Swapping side chains on a minibinder for a DUF4314 protein

The target is a DUF4314 domain-containing protein from Rhodobacterales.

Target sequence: MASDDPCPIPAGTRGTVISVCFFQNSHQITVDWDAPRSLSLVCPPDQFRILPPEREYTMDVKLFTSIRVKATSQEEAERMIQSALDGAEANFGAWETSGDPILSTVSTDGTPDLIEIDGEAV

Starting binder sequence: SFHFSPVIRVPVRLEDGRTMIYPRMLDMSEEMNELVLRLRRNQAEGRPPVRIEVLRAKHQRPQ

Computed backbone of the complex, before any changes:
């Protein structure tokens, strides 16, 4: 009765192929795994799929936010808001796959729109 | 040995005009043949390495 390894590599695990060799009636795939592992695949019976090439996508994202400030004039409020946003960096948390932070520079489009004074729509 | 691995030769044209001869093993899975082809082609053309995802793994060996 044949037995499997006690700690098989989970499905969905990814890596970069280093080499393939034929040994003992099977193909052994040496892989540089994204998460540290020291095991190769043995095919058959192990199964894999080839991933499409990665591409770097850049997307402009538009965000909407409202900022409330106390000031003695609309012009002062606009200056305060613009100063707070000048050089600001957005933090969207972390990528689930890597844990790396999701950071982006911020650009504003036009001047702020006044929508309320003392809680009253204008 | 009684068994031979049946092989055909598949010509593949590289971007720089060279032709690479790829041995395709008829008794090997399509996925494995594709992997070997991509490894050889990527090396010949200086392309990024091949990436894979495990579908099922029961037998692994130390690398």
């Amino acid at each position: 009765m044949a037995s499997d390894d006690p700690c098989p590599i989970p499905a969905g695990t990814r890596g970069t192929v280093i080499s393939v060799c034929f040994f003992q009636n099977s193909h052994q795939i040496t892989v540089d795994w994204d998460a540290p592992r020291s095991l190769s695949l043995v095919c058959p019976p192990d199964q894999f799929r080839i991933l499409p090439p990665e591409r770097e996508y850049t997307m402009d994202v538009k965000l909407f936010t409202s900022i409330r400030v106390k000031a003695t004039s609309q012009e002062e409020a606009e200056r305060m808001i613009q100063s707070a946003l000048d050089g600001a960096e957005a933090n969207f948390g972390a990528w689930e796959t890597s844990g790396d932070p999701i950071l982006s520079t911020v650009s504003t489009d036009g001047t702020p729109d006044l929508i309320e004074i003392d809680g009253e729509a204008v | 040995s009684f068994h031979f691995s049946p092989v055909i030769r598949v010509p593949v044209r590289l971007e720089d005009g060279r032709t690479m001869i790829y041995p395709r093993m008829l008794d090997m899975s399509e996925e494995m043949n594709e992997l070997v082809l991509r490894l050889r082609r990527n090396q010949a053309e200086g392309r990024p390495p091949v990436r894979i995802e495990v579908l099922r793994a029961k037998h692994q060996r130390p690398q």

All structures and binding changes here come from a model's predictions, not from measurements.

Would you expect Q60Y to help this binder engage the target? The binder's Gln60, in its tail, rests against the target's Pro8, Ile9, Leu39 and Ser40.

Prediction: No, engagement seems unaffected. Tyrosine keeps target Leu39 and trades the others for Asp5 and Cys7, apparently an even exchange. The starting sequence remains the working design.

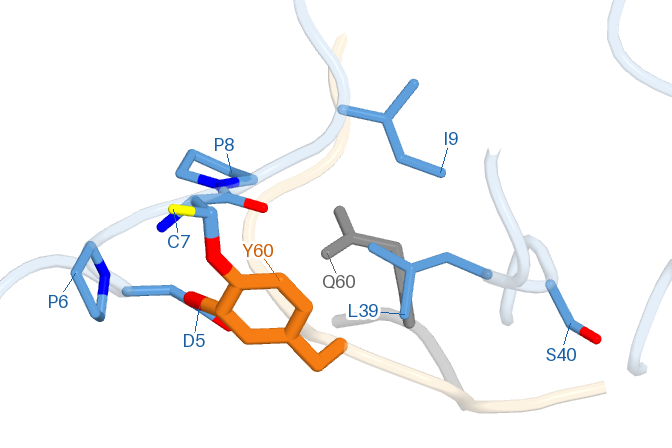
Q60Y near target Asp5, Cys7, Ile9 and Leu39, with the old side chain gray, the new one orange and target residues blue. Each close-up shows one of several predicted models, with close polar atoms joined by dashes; the description keeps to bonds found in a majority of the models.

Is binding diminished in the L55I variant? Leu55, in the binder's third strand, makes a backbone hydrogen bond to target Gln47 and packs against it, Phe48 and Arg49.

Prediction: No, it is essentially undiminished. Isoleucine, equally large and hydrophobic, preserves every contact. The swap is not kept.

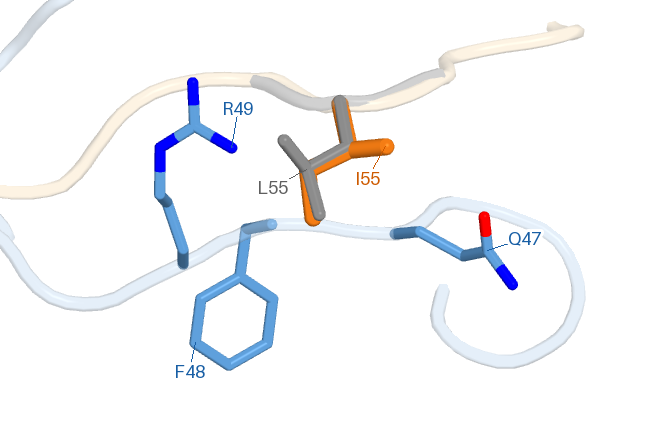
L55I beside target Gln47, Phe48 and Arg49.

How is the favourability of binding affected by V36D? Val36, on the binder's helix, only grazes target Val20.

Prediction: It goes up, and this becomes the working design. Aspartate also just grazes Val20, so the benefit is probably indirect. The binder's Asp27 gains target Phe22 and its Met28 gains Val20 and Cys21, while the helix gives up some packing.

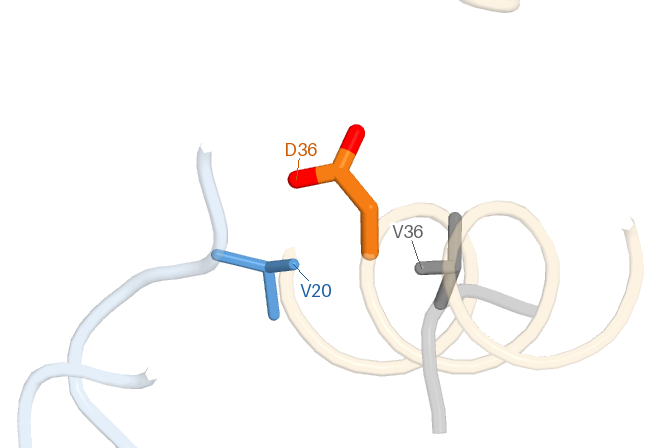
V36D beside target Val20.

Is a variant with M32Q, R40Y and K58R predicted to bind more strongly? On the helix, Met32 packs against target Val20, His27, Ile29, Cys43 and Phe48, while Arg40 has no lasting partner. In the tail, Lys58 hydrogen-bonds through its backbone to target Asp46.

Prediction: No, it appears to bind more weakly and is dropped. Gln32 retains only target His27 and Phe48, Tyr40 finds no partner, and Arg58 adds Pro45. Lost hydrophobic packing may be responsible, though no swap is tested alone.

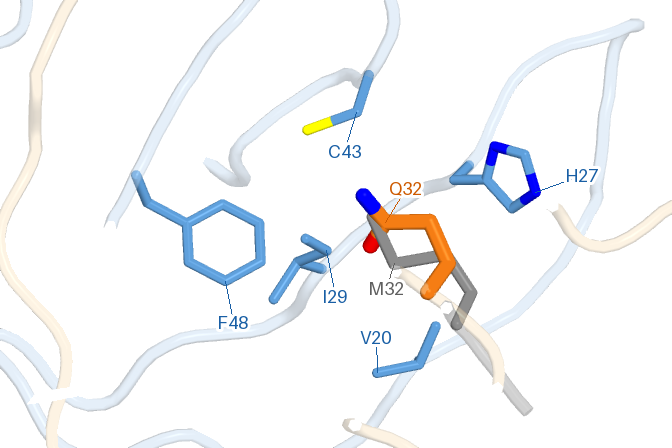
M32Q among target Val20, His27, Ile29, Cys43 and Phe48.

Imagine the working design with S29N, R38I and I52Y. How would its affinity compare? The backbone of loop residue Ser29 bonds to target His27, and the helix's Arg38 brushes Ile50. Ile52, in the third strand, nestles among target Val17, Val31, Trp33 and residues 48 to 50.

Prediction: Much lower affinity, so it is discarded. Asn29 still bonds to target His27, and Ile38 has no steady contact. Tyr52 gains neighbours but loses target Arg49 and Ile50. Its large, polar-tipped ring may fit this hydrophobic pocket poorly, though the other swaps could contribute.

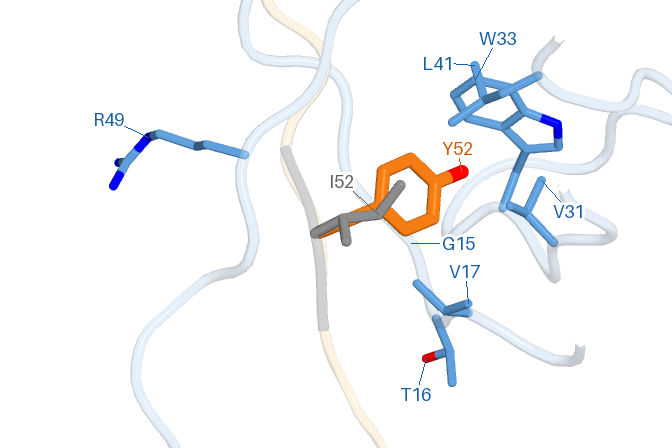
I52Y among target Val17, Val31, Trp33 and Leu41.

Would you expect P49I to help? The binder's Pro49, just before the third strand, lies against target Thr16.

Prediction: No, it should greatly hinder engagement, and it is rejected. Isoleucine hardly reaches Thr16, and the binder's Met28 loses target Val20 and Cys21. These small changes do not readily explain so large a drop.

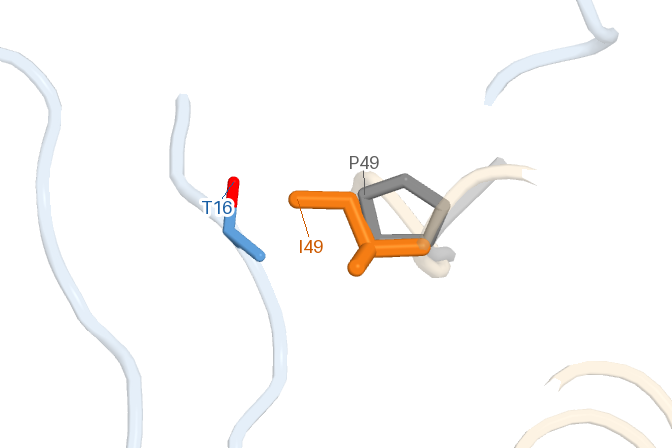
P49I beside target Thr16.

Is binding diminished by M32L, D36F and R38W together? On the binder's helix, Met32 covers the patch around target Ile29 and Phe48, Asp36 skims Val20, and Arg38 skims Ile50.

Prediction: Yes, greatly, so the working design stands. Leu32 loses target Val20 and Ile29, while Phe36 reaches Val20 and His27, and Trp38 reaches Ile50 and Pro53. The bulky rings may shift the helix unfavourably despite adding contacts.

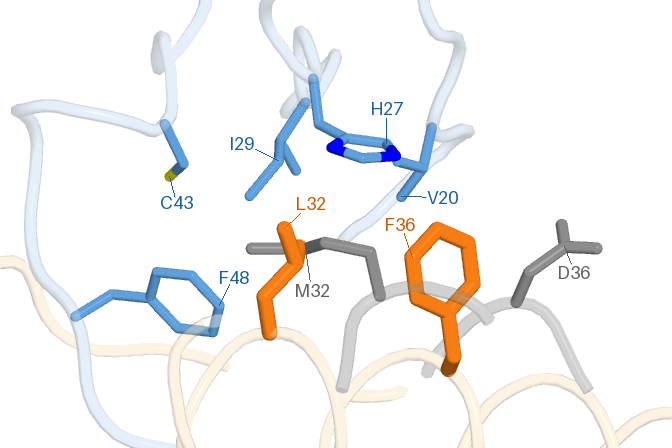
M32L and D36F near target Val20, His27, Ile29 and Phe48.

How do D36E, R56Q and Q60A affect the favourability of binding? The binder's Asp36 lightly touches target Val20, Arg56 pairs its backbone with Gln47, and Gln60 packs against Ile9 and Leu39.

Prediction: It goes down, and the swaps are dropped. All those contacts survive, and Ala60 adds a backbone bond to target Asp46. However, the loop contacts gained with V36D disappear, hinting that glutamate cannot stand in for aspartate. The cause remains uncertain.

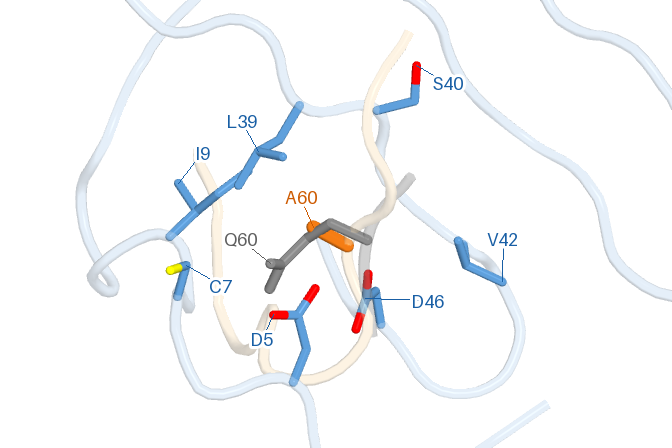
Q60A near target Ile9, Leu39 and Asp46.

Is a variant with L39I, R51K and E53D predicted to bind more strongly? The helix's Leu39 touches target Val17 and Ser19. In the third strand, Arg51 bonds to target Thr16 and forms a salt bridge with Asp34, while Glu53 bridges to Arg14 and Arg49.

Prediction: No, it appears comparable and is not kept. Ile39 retains target Val17. Lys51 and Asp53 lose the bonds to Thr16 and Arg14 but keep the other bridges and their backbone pairing, which apparently suffices.

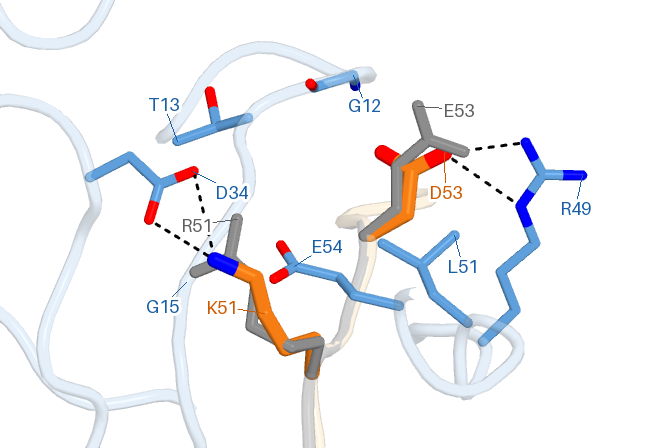
E53D and R51K near target Asp34, Arg49 and Leu51.

Imagine a version differing only by M28I, L35A and L39I. How would its affinity compare? The binder's Met28 lies against target Val20, Cys21, Phe22 and His27, Leu35 against Val20 and Phe48, and Leu39 against Val17 and Ser19.

Prediction: Much lower affinity, and it is set aside. The binder shifts: Ile28 touches only target Pro44, Ala35 only Phe48, and Ile39 reaches Val17, Val20 and Phe48. Packing surrendered at positions 28 and 35 may go inadequately replaced.

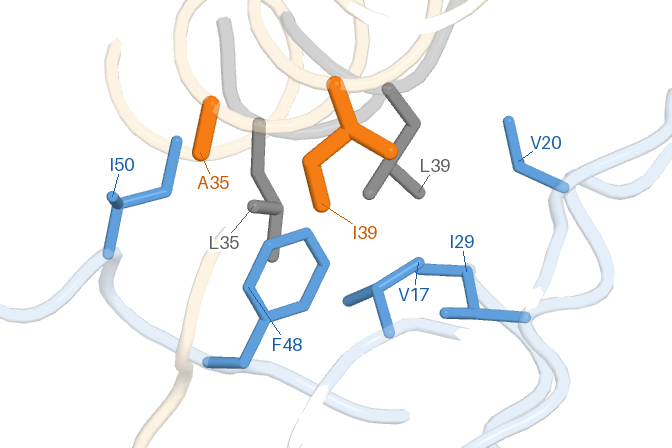
L39I and L35A near target Val17, Val20 and Phe48, with the old binder overlaid on the new pose.

Would you expect M32Q, L35A and R40Y to help? On the binder's helix, Met32 and Leu35 both touch target Val20 and Phe48, with Met32 also reaching His27, Ile29 and Cys43. Arg40 has no regular partner.

Prediction: Yes, they should help, and all three enter the working design. In a shifted pose, Gln32 hydrogen-bonds to the backbone of target Phe48, and Ala35 packs against that residue. Tyr40 rests on target Val20, Cys21 and His27, bonding to His27 and the backbone of Cys21 and Phe22. Each swap appeared earlier in a losing round, so they probably cooperate: small alanine may let the helix settle where glutamine and tyrosine find partners.

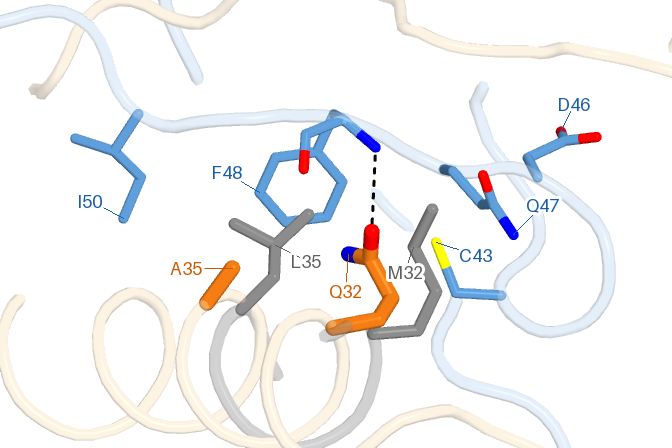
M32Q and L35A near target Gln47, Phe48 and Ile50, with the old binder overlaid on the new pose.

Is binding diminished in the R9V variant? Arg9, in the binder's first strand, has no persistent contact with the target.

Prediction: No, it is about the same. Valine makes none either, as expected for a position outside the interface. Arginine stays.

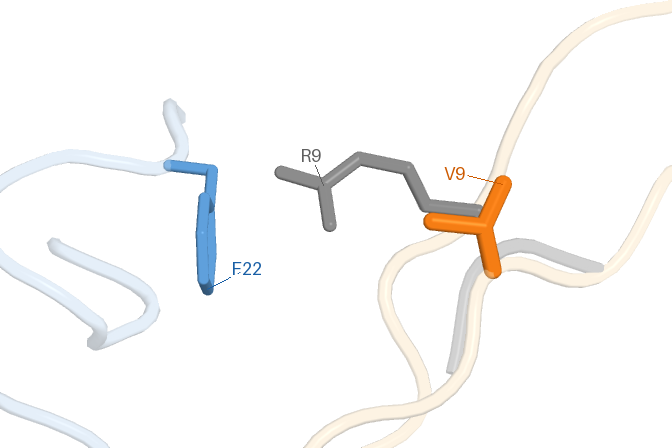
R9V with target Phe22.

How is the favourability of binding affected by P23Y, Y40K and L55W? Pro23, in the binder's second strand, touches target Phe22 and His27. Tyr40 packs and bonds around target Cys21 and His27, and Leu55 lies along residues 47 to 49.

Prediction: It goes down sharply, and the variant is rejected. The model cannot place this binder reliably, so its contacts cannot be read. Losing Tyr40's network is a plausible cause, but either new ring could also interfere.

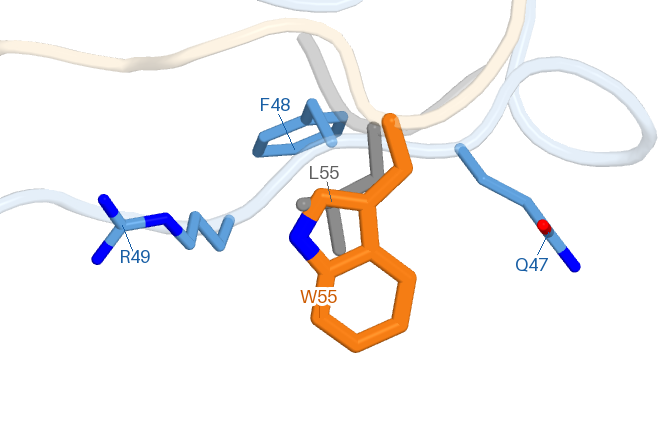
L55W with target Gln47, Phe48 and Arg49.

Is the M25H variant predicted to bind more strongly? Met25, in the binder's second strand, touches target Phe22, Asn25 and Pro44.

Prediction: No, it appears comparable. Histidine keeps Pro44 and bonds to the backbone of Asn25, perhaps offsetting the loss of Phe22. Methionine stays.

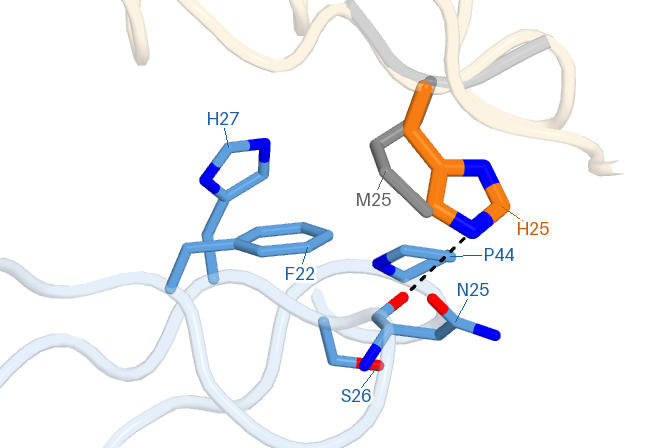
M25H near target Phe22, Asn25 and Pro44.

Imagine the working design with only M28I. How would its affinity compare? In the current pose, the binder's Met28 rests on target Cys43 and Pro44.

Prediction: Roughly unchanged, and the swap is not adopted. Isoleucine touches the same pair, suggesting that either hydrophobic side chain serves in this pose.

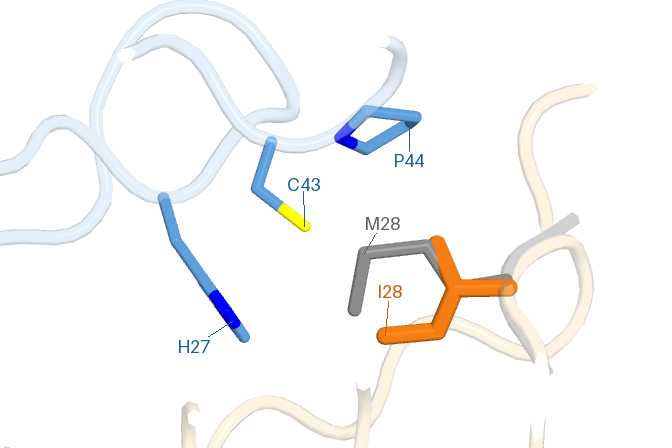
M28I beside target Cys43 and Pro44.

Would you expect V7R, R51T and E53S to help? Val7, in the binder's first strand, touches target Phe22. Arg51 forms a salt bridge with target Asp34, and Glu53 with Arg14 and Arg49.

Prediction: No, engagement seems unaffected, and the working design stands. Arg7 keeps target Phe22 and adds a bond to Asn25. Thr51 and Ser53 lose all three bridges but retain their backbone pairing. The bridges may matter little, unless Arg7 compensates.

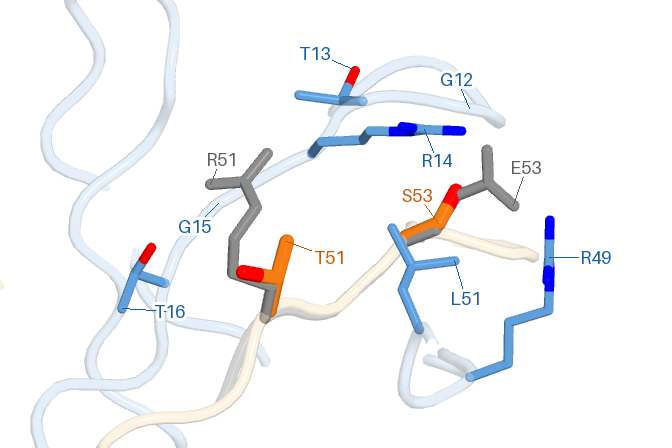
E53S and R51T near target Arg14, Thr16, Arg49 and Leu51.

Is binding diminished in the P49L variant? The binder's Pro49 now only brushes target Thr16 and Val17.

Prediction: No, it is undiminished, though the swap is not kept. Leucine packs against Thr16. Isoleucine, which branches nearer the backbone, may have fitted less easily, but it was tried in a different working design.

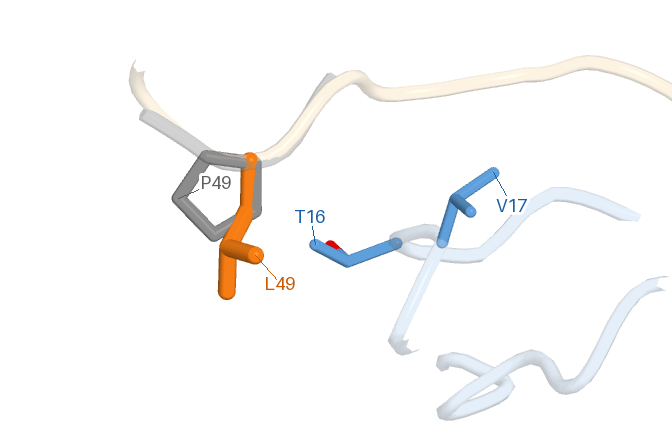
P49L beside target Thr16 and Val17.

The best design carries M32Q, L35A, V36D and R40Y. It has a confidently modelled interface and is predicted to bind far better than the start.

Final sequence: SFHFSPVIRVPVRLEDGRTMIYPRMLDMSEEQNEADLRLYRNQAEGRPPVRIEVLRAKHQRPQ

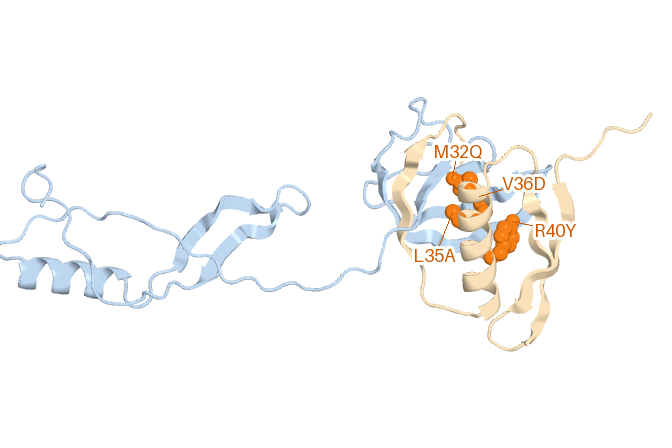
The final complex, with the target pale blue, the binder pale orange and the changed side chains as orange spheres.

The predictions favour a binder whose residues 50 to 56 pair backbone to backbone with target residues 12 to 17 and 47 to 51. Compact hydrophobic side chains suit this strand: Ile52 and Val54 near target Trp33, and leucine or isoleucine at 55. Charges at 51 and 53 appear negotiable. The tail adds backbone bonds to target Ser38, Ser40 and Asp46.

On the helix, the predictions favour Gln32, small Ala35 and Tyr40 as a set, alongside Asp36, with Leu39 covering target Val17, Val20, Ile29 and Phe48. They caution against isoleucine at 49 and, less certainly because these came in groups, against bulky rings at 23, 36, 38, 52 and 55, or giving up Tyr40.